# Nanobody variants against an RsmD-family RNA methyltransferase

The target was an RsmD-family RNA methyltransferase from Bifidobacteriaceae.

Target sequence, possibly a single domain: MRIIAGRFKGVPLTTPRSGTRPTTDRTKEAIFSRLDARQRVDGARVLDLYAGTGALGFEALSRGAQSCVFVEYSAPAAKLIAQTATALKAQRAWEPSMSVHVVKAKAERYVEKMAGHHEDGLFDLVLIDPPYAVTTDDCNALLERLVSGELVHTPQAGHDEDRQDEASHDGPEQYGPLPLIMLERSTRSKAPTAPTGWTLADRRDYGETAVFYFSPDCSPAQA

Starting nanobody, numbered sequentially along the chain: EVQLVESGGGVVQPGGSLRLSCAASGFTYRPGGMYWYRQAAGIERELIASITSVGFAHYVDSVKGRFTISRDNSENTMYLQMNSLRAEDTGLYYCAAPDRGSRGPFGRRPKYWGQGTLVTVSS

Folding the sequences together gives this model.
């Protein structure tokens, strides 16, 4: 497996042995082609939960993300992510404004630890590819904690009208500057439920893999 | 102080070509994504092309195949090559860039704007 496109194209990623299903290069390309078309990656603060090899987070960094936090419970896998990050930092294409953090933790524990009042959220793009042992109910709980813990920003009607810098209504409005959560599941798994104040913006199936995109519900407040 | 300065506008006949430039200065770090907007008389500005920090380009349908956005990161300059120009392309062309350190729902919106360069397509 390797980084497919961007500033680190072609850099190999060490595949972990084992009990997780790796995202194929074809599925990763389809995901990131869609994210790039909607301008979700460039400049983003990325969270890669259940990071594995870091395939998703490193692809995002390669395609212009500003930062990535990789959360991985396996010590050997976390060490490999850190080694890859060190190799990328040594490359000429690495920019000083970029950052990477590798956190050896359970995804749920990390989200609980980081929960709080975060006026602008902590992340713009959350990438979630859990192992098969994680159930749909576990995924729903994780999605809810990401939102309720303000790791991602949920816009509030009326309150946001005081901000001076308006988002352009041109461009990919469905996925604009608002945060996005992407969740990979088996097509055979029960579909996840959007967290409170959010909606399932899209679902795409690639063979036996279903990819779900969640975004805030931006409906205007009723007068 | 961040500045964006457009140049290259002018008068051209239908079917002609122009190349616009946007020189960026004053950024602490190289600008991230950059944008070209167009404003025809009496109409709100519209995004027509964007390019990411790593060179991925995006276009609205009305300019696809005729316009090419590019950037030279060593000179902090963005370009718009406009071919097969039409009367409908007449307008004021702006470059724009986000604040690199922005967060949340407004973090990648354009924050910085140039003053614009006029393109007139007429016979």
């Amino acid at each position: 497996m390797r980084i497919i496109a961007g500033r680190f194209k072609g850099v190999p990623l060490t595949t972990p042995r084992s009990g997780t299903r790796p995202t194929t290069d074809r599925t990763k390309e389809a995901i990131f082609s869609r994210l790039d078309a909607r301008q979700r990656v460039d400049g983003a603060r990325v969270l890669d939960l259940y990071a594995g090899t870091g395939a998703l987070g490193f692809e995002a960094l390669s395609r212009g993300a500003q930062s990535c936090v990789f959360v991985e419970y396996s010590a050997p896998a976390a060490k490999l992510i850190a080694q890859t990050a060190t190799a990328l930092k040594a490359q000429r294409a690495w920019e000083p404004s970029m950052s990477v953090h590798v956190v050896k933790a359970k995804a749920e524990r990390y989200v609980e630890k980081m929960a709080g009042h975060h006026e602008d959220g902590l992340f713009d793009l959350v990438l979630i590819d859990p192992p098969y042992a994680v159930t749909t109910d576990d995924c729903n709980a994780l999605l809810e904690r990401l939102v309720s813990g303000e790791l991602v920003h949920t816009p509030q009607a009326g309150h946001d009208e005081d901000r001076q810098d308006e988002a352009s209504h041109d461009g990919p409005e469905q996925y604009g500057p608002l945060p996005l959560i992407m969740l990979e599941r088996s097509t055979r798994s029960k579909a996840p439920t959007a967290p409170t104040g959010w909606t399932l913006a899209d679902r795409r199936d690639y063979g036996e893999t279903a990819v779900f995109y969640f975004s805030p519900d931006c409906s205007p407040a009723q007068a | 102080e961040v500045q964006l300065v457009e140049s290259g506008g002018g008068v051209v006949q239908p079917g002609g070509s122009l190349r616009l430039s946007c020189a960026a200065s004053g950024f602490t770090y190289r600008p991230g994504g950059m944008y070209w907007y167009r404003q025809a008389a009496g109409i709100e500005r519209e995004l027509i092309a964007s390019i990411t920090s790593v060179g991925f380009a995006h276009y609205v349908d009305s300019v696809k195949g005729r316009f090419t956005i590019s950037r030279d990161n060593s000179e902090n300059t963005m370009y718009l090559q406009m071919n097969s120009l039409r009367a409908e392309d007449t307008g004021l062309y702006y470059c724009a860039a986000p604040d690199r350190g922005s967060r949340g729902p407004f973090g990648r919106r354009p924050k910085y704007w140039g003053q614009g360069t006029l393109v007139t397509v007429s016979s």

Every structure and outcome below reflects how a prediction model saw the interface, and none was measured in a laboratory.

## Trial 1: R30I

Binder R30, in CDR1, formed a salt bridge with target E95. Replacing it with isoleucine was predicted to impair binding. The variant could not be placed reliably on the target, plausibly because a hydrocarbon side chain cannot pair with the glutamate.

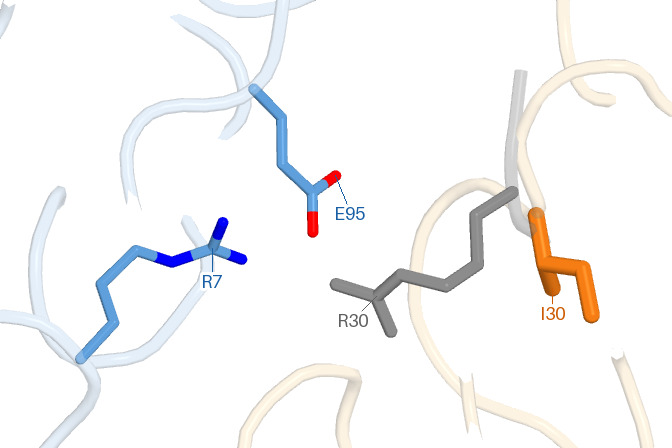
R30I overlaid on the parent pose near target R7 and E95, with the old side chain gray, the new one orange and target residues blue. These views use one predicted model apiece and draw its polar contacts as dashes; a bond that most other predictions lack is treated as absent in the text.

## Trial 2: Y29R

Arginine replaced the neighboring Y29, which lay against target P96 and S97. This gave a poorer predicted binder with an uncertain pose. An aromatic ring probably suited this uncharged pair better than a flexible cation did.

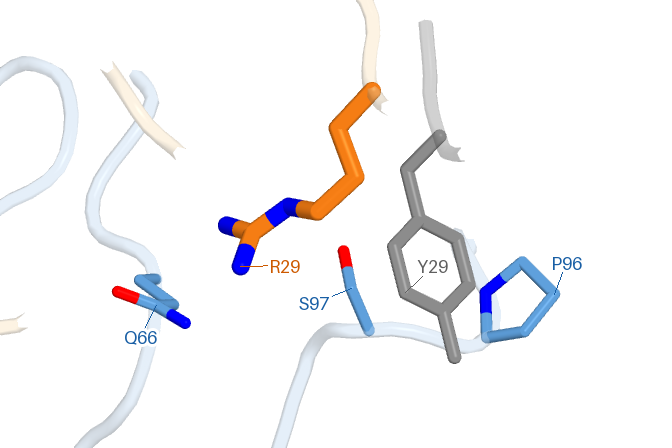
Y29R with target Q66, P96 and S97.

## Trial 3: G33K

G33K added a long side chain where the CDR1 backbone hydrogen-bonded to target D42. The variant was predicted to bind worse and had no well-defined pose. Although lysine complements aspartate in charge, it may have crowded this close approach or disturbed a backbone shape that glycine allowed.

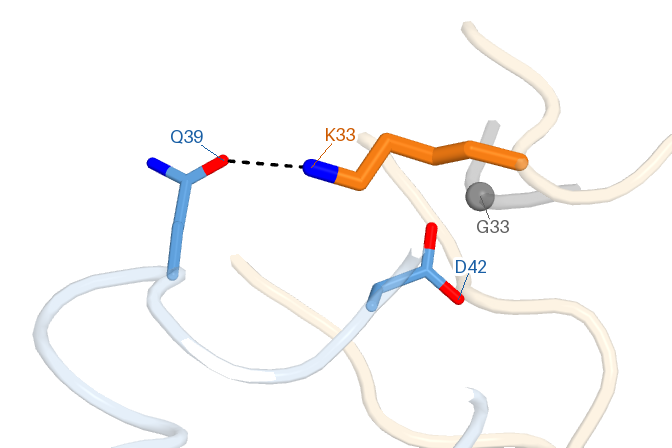
G33K with target Q39 and D42.

## Trial 4: P98L

Leucine replaced P98, a CDR3 residue with no consistent target contact. The substitution was predicted to diminish binding, so the starting nanobody remained the parent sequence. No dependable complex emerged. Contacts did not explain the result, though proline may have helped shape the loop.

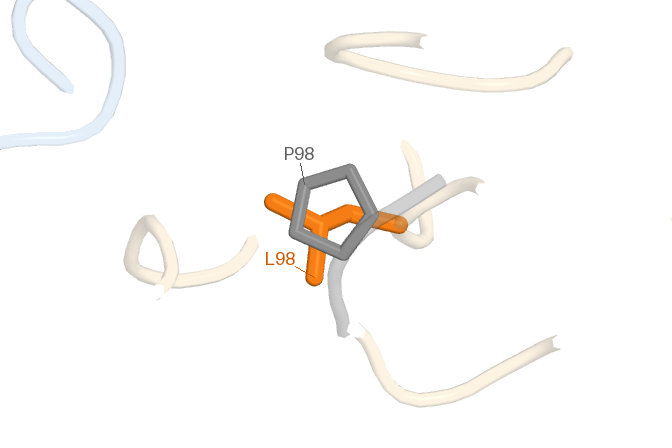
P98L, with no target residue near enough to be drawn.

## Trial 5: S50N

S50, in CDR2, hydrogen-bonded to target Q39. Changing it to asparagine was predicted to improve binding, and the variant became the parent sequence. N50 also bonded to Q39, perhaps with better geometry because its amide reached farther. Elsewhere, binder R108 gained packing against target A44 and D124, while binder P105 lost contact with target H153.

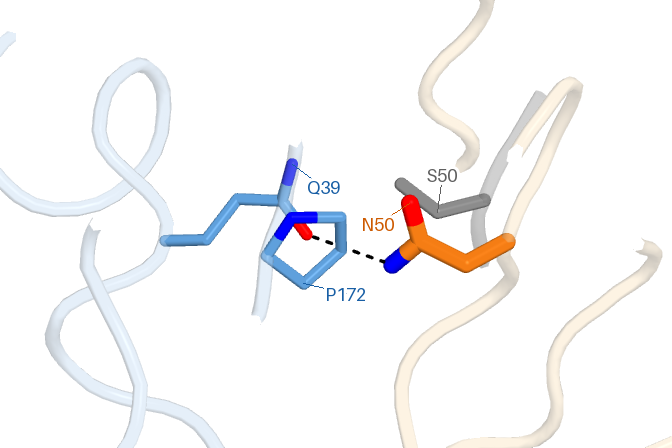
S50N with target Q39 and P172.

## Trial 6: K111I

Isoleucine replaced K111, which sat late in CDR3 without a stable target partner. Predicted binding was essentially unchanged, and the substitution was not adopted. In a shifted pose, I111 formed a backbone-to-backbone hydrogen bond with target Q174 and lay against Q174, Y175 and G176. Binder F56 gained contact with target A5 and G6, but binder Y29 left target P96 and binder H58 exchanged target Q39 for D36. Gains and losses may have offset each other.

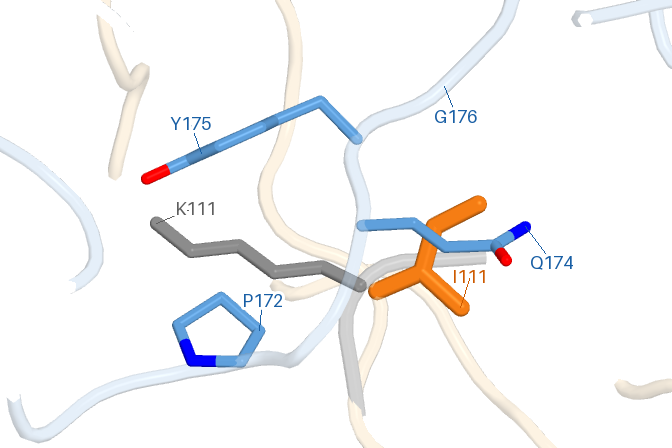
K111I with target P172, Q174, Y175 and G176, the parent overlaid on the new pose.

## Trial 7: N50T

N50T put threonine in place of the asparagine bonded to target Q39. It was predicted to impair binding, and N50 was retained. T50 only grazed Q39, and binder H58 also lost its contact with that residue. Threonine is polar, but its short, branched side chain was probably badly placed to make the hydrogen bond.

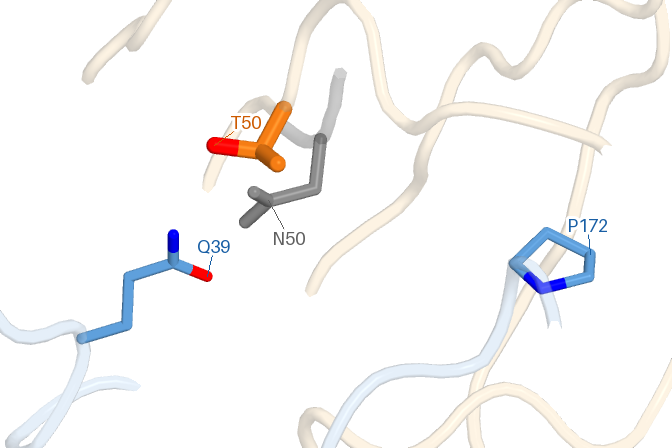
N50T with target Q39 and P172.

## Trial 8: H58N

Asparagine replaced H58 of CDR2, which hydrogen-bonded to the backbone of target D36 and rested against Q39. The variant was a far poorer predicted binder and was set aside. Its pose was unresolved, but the smaller amide may have lacked both the reach and the packing surface of the imidazole ring.

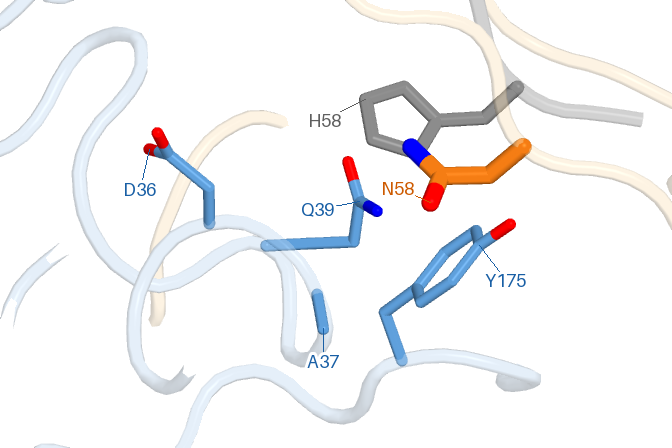
H58N with target D36, A37, Q39 and Y175.

## Trial 9: R100L/F106G

R100L/F106G changed two CDR3 residues. R100 formed a salt bridge with target D42 and a backbone hydrogen bond to Q66, but also lay near the positively charged target R7. F106 had no persistent contact in this parent.

Together, the substitutions were predicted to boost binding, and both entered the parent sequence. L100 lay against target S97, while G106 still had no regular partner. Relief of repulsion from R7 may have outweighed the lost bonds, or glycine may have freed the loop. Neither substitution was tested alone, so their contributions could not be separated.

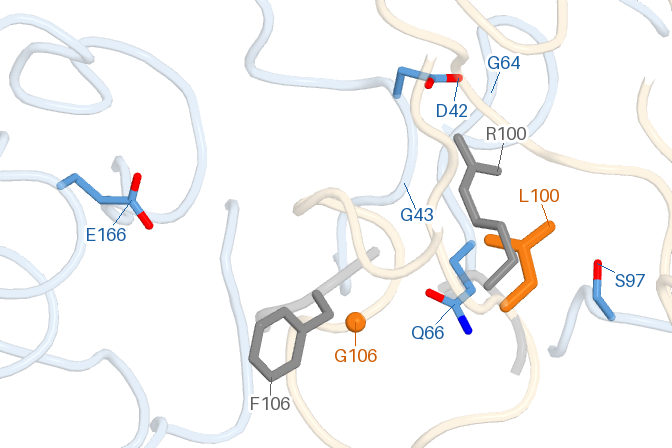
R100L/F106G with target D42, G43, G64, Q66, S97 and E166.

## Trial 10: G104R

Arginine replaced G104, a CDR3 residue that only brushed target R45. The variant was predicted to bind worse and was not kept. R104 made a salt bridge with target D120, but the pose moved and binder L100 lost target S97. The new ion pair apparently did not repay the cost of fitting a large side chain into the loop.

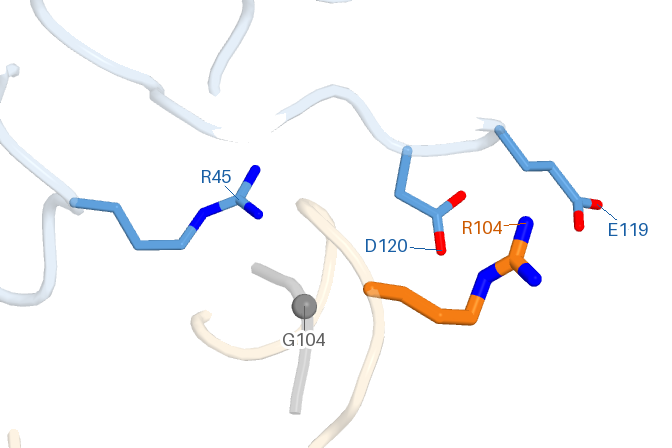
G104R with target R45, E119 and D120.

## Trial 11: H58P

H58P replaced the histidine that bonded to the target D36 backbone and touched Q39. It was predicted to diminish binding sharply, and H58 stayed. No reliable pose was obtained. Proline may have distorted the binder backbone, but the similar result with asparagine pointed to loss of the histidine side chain as a shared cause.

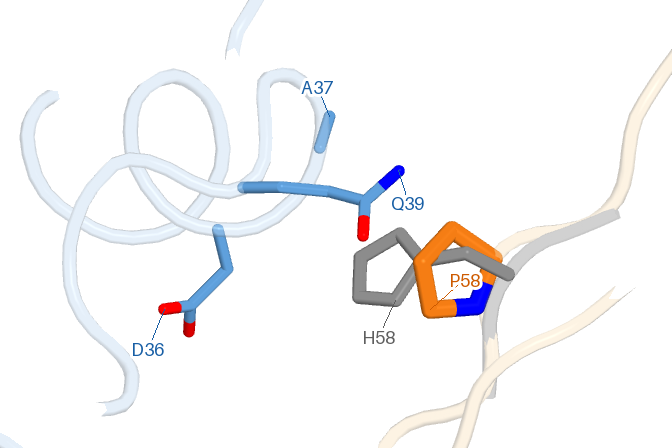
H58P overlaid on the parent pose, with target D36, A37 and Q39.

## Trial 12: N50L

Leucine replaced N50, the hydrogen-bond partner of target Q39. The result was a poorer predicted binder, leaving the parent sequence unchanged. L50 contacted target Q39 and P172 in an altered pose, and binder R108 gained a bond to the Q39 backbone. Because leucine resembles asparagine in shape, the outcome suggested that the polar amide mattered more than added packing.

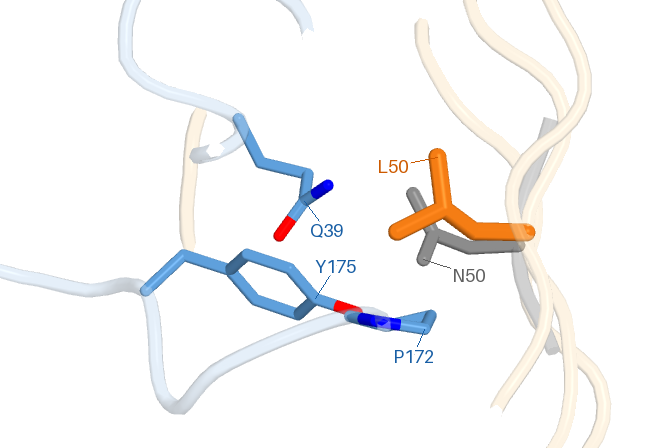
N50L with target Q39, P172 and Y175.

## Trial 13: K111I

K111I was tested again, now in a parent carrying R100L/F106G, where K111 still lacked a stable contact. It was predicted to improve binding and was carried forward. The pose shifted, and I111 again paired its backbone with target Q174 and lay along Q174, Y175 and G176. Binder Y29 gave up target P96 but gained hydrogen bonds to E95 and S97. Binder S53 lost its bond to target R7, and binder R30 came close to that like charge.

Since I111 made the same contacts as in trial 6, the different outcome probably arose from the surrounding sequence. The altered CDR3 may have let the rest of the interface settle more favorably.

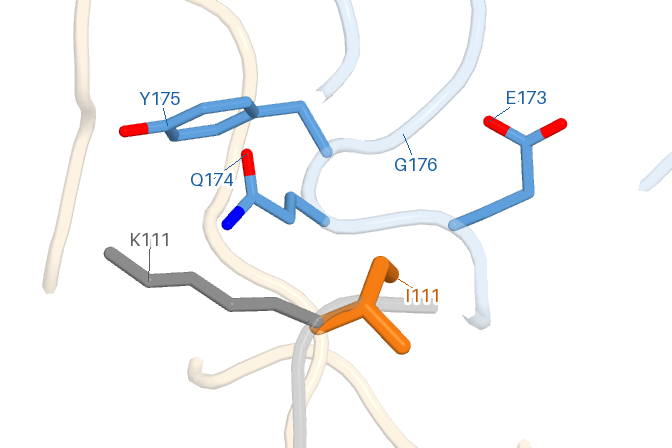
K111I with target E173, Q174, Y175 and G176, the parent overlaid on the new pose.

## Trial 14: N50V

Valine replaced N50, which now hydrogen-bonded to the backbone of target A37 and leaned on Q39. The substitution was predicted to impair binding severely and was dropped. V50 still touched Q39, but its side chain could not bond to A37. The pose changed, and binder Y29 lost its bonds to target E95 and S97, suggesting that the amide helped orient the whole nanobody.

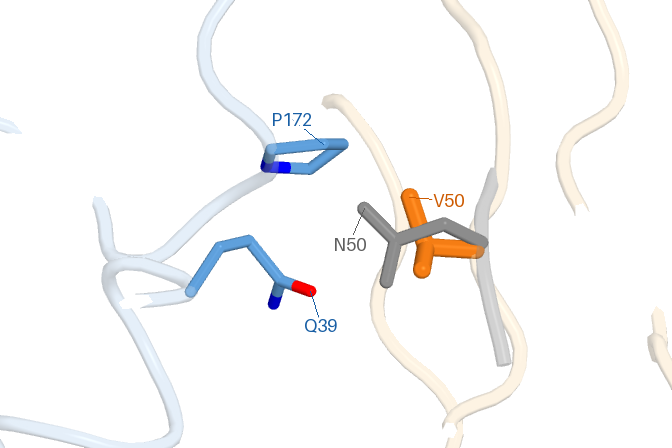
N50V with target Q39 and P172, the parent overlaid on the new pose.

## Trial 15: L100K

L100K placed a positive charge where leucine now rested against target G43. The variant was predicted to bind far worse, so L100 was retained. K100 found no lasting partner, the pose shifted, and binder Y29 again lost both hydrogen bonds. Lysine probably gave up nonpolar packing without gaining the salt bridge to target D42 that arginine had made.

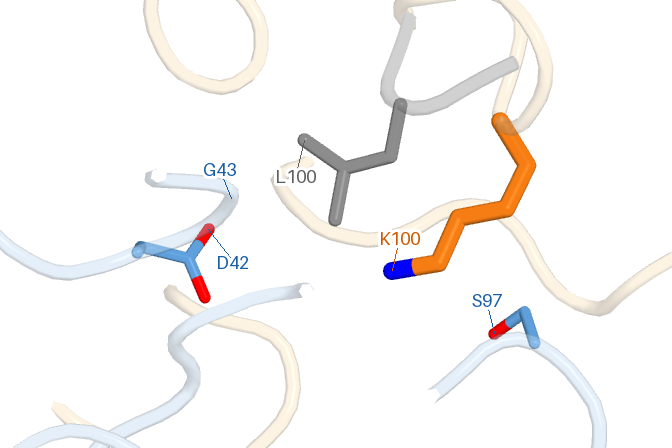
L100K with target D42, G43 and S97.

## Trial 16: G106T/R108A

G106T/R108A altered two CDR3 contacts. The G106 backbone hydrogen-bonded to target D120, while R108 lay against target Y175 and L178 and bonded to the G176 backbone. The pair was predicted to diminish binding greatly and was not adopted. T106 kept the D120 bond and added contact with target H153, whereas A108 reached only Y175. Shortening R108 was a plausible cause, but reduced flexibility at position 106 could not be excluded.

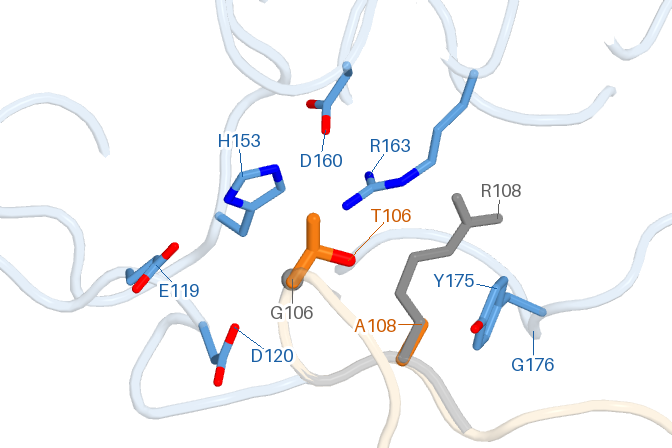
G106T/R108A with target residues including D120, H153, Y175 and G176.

## S50N/R100L/F106G/K111I

The best design came from trial 13 and was a far better predicted binder than the starting nanobody, with a confidently modelled interface.

Final sequence: EVQLVESGGGVVQPGGSLRLSCAASGFTYRPGGMYWYRQAAGIERELIANITSVGFAHYVDSVKGRFTISRDNSENTMYLQMNSLRAEDTGLYYCAAPDLGSRGPGGRRPIYWGQGTLVTVSS

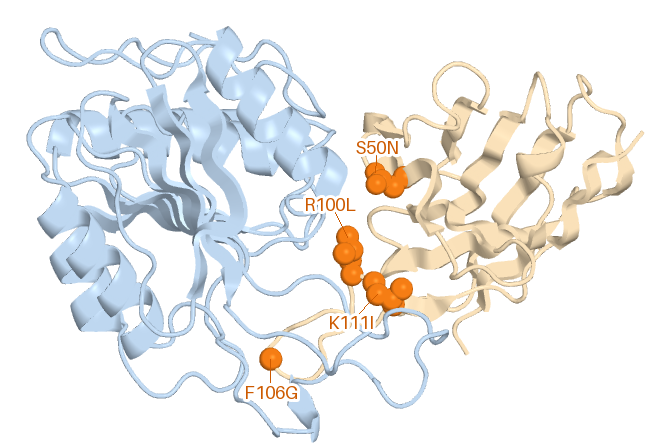
The final complex, with the target pale blue, the binder pale orange and side chains that differ from the start as orange spheres.

## What the predictions favored

In CDR1, the predictions favored tyrosine at 29 and arginine at 30 facing target E95 and S97, with glycine at 33 beside target D42. In CDR2, they favored histidine at 58 against target D36 and A37, and asparagine at 50 near A37 and Q39, where serine, threonine, leucine and valine all fared worse.

In CDR3, the preferred combination was proline at 98, leucine at 100, glycines at 104 and 106, and arginine at 108 with isoleucine at 111 along the target loop from Q174 to L178. Positions 106 and 108 were changed only in paired substitutions, and I111 helped only once R100L/F106G was present.

The predictions argued against removing the polar anchors at 50 and 58, and against placing long cationic side chains at 29, 33, 100 or 104, even with an acidic target residue nearby.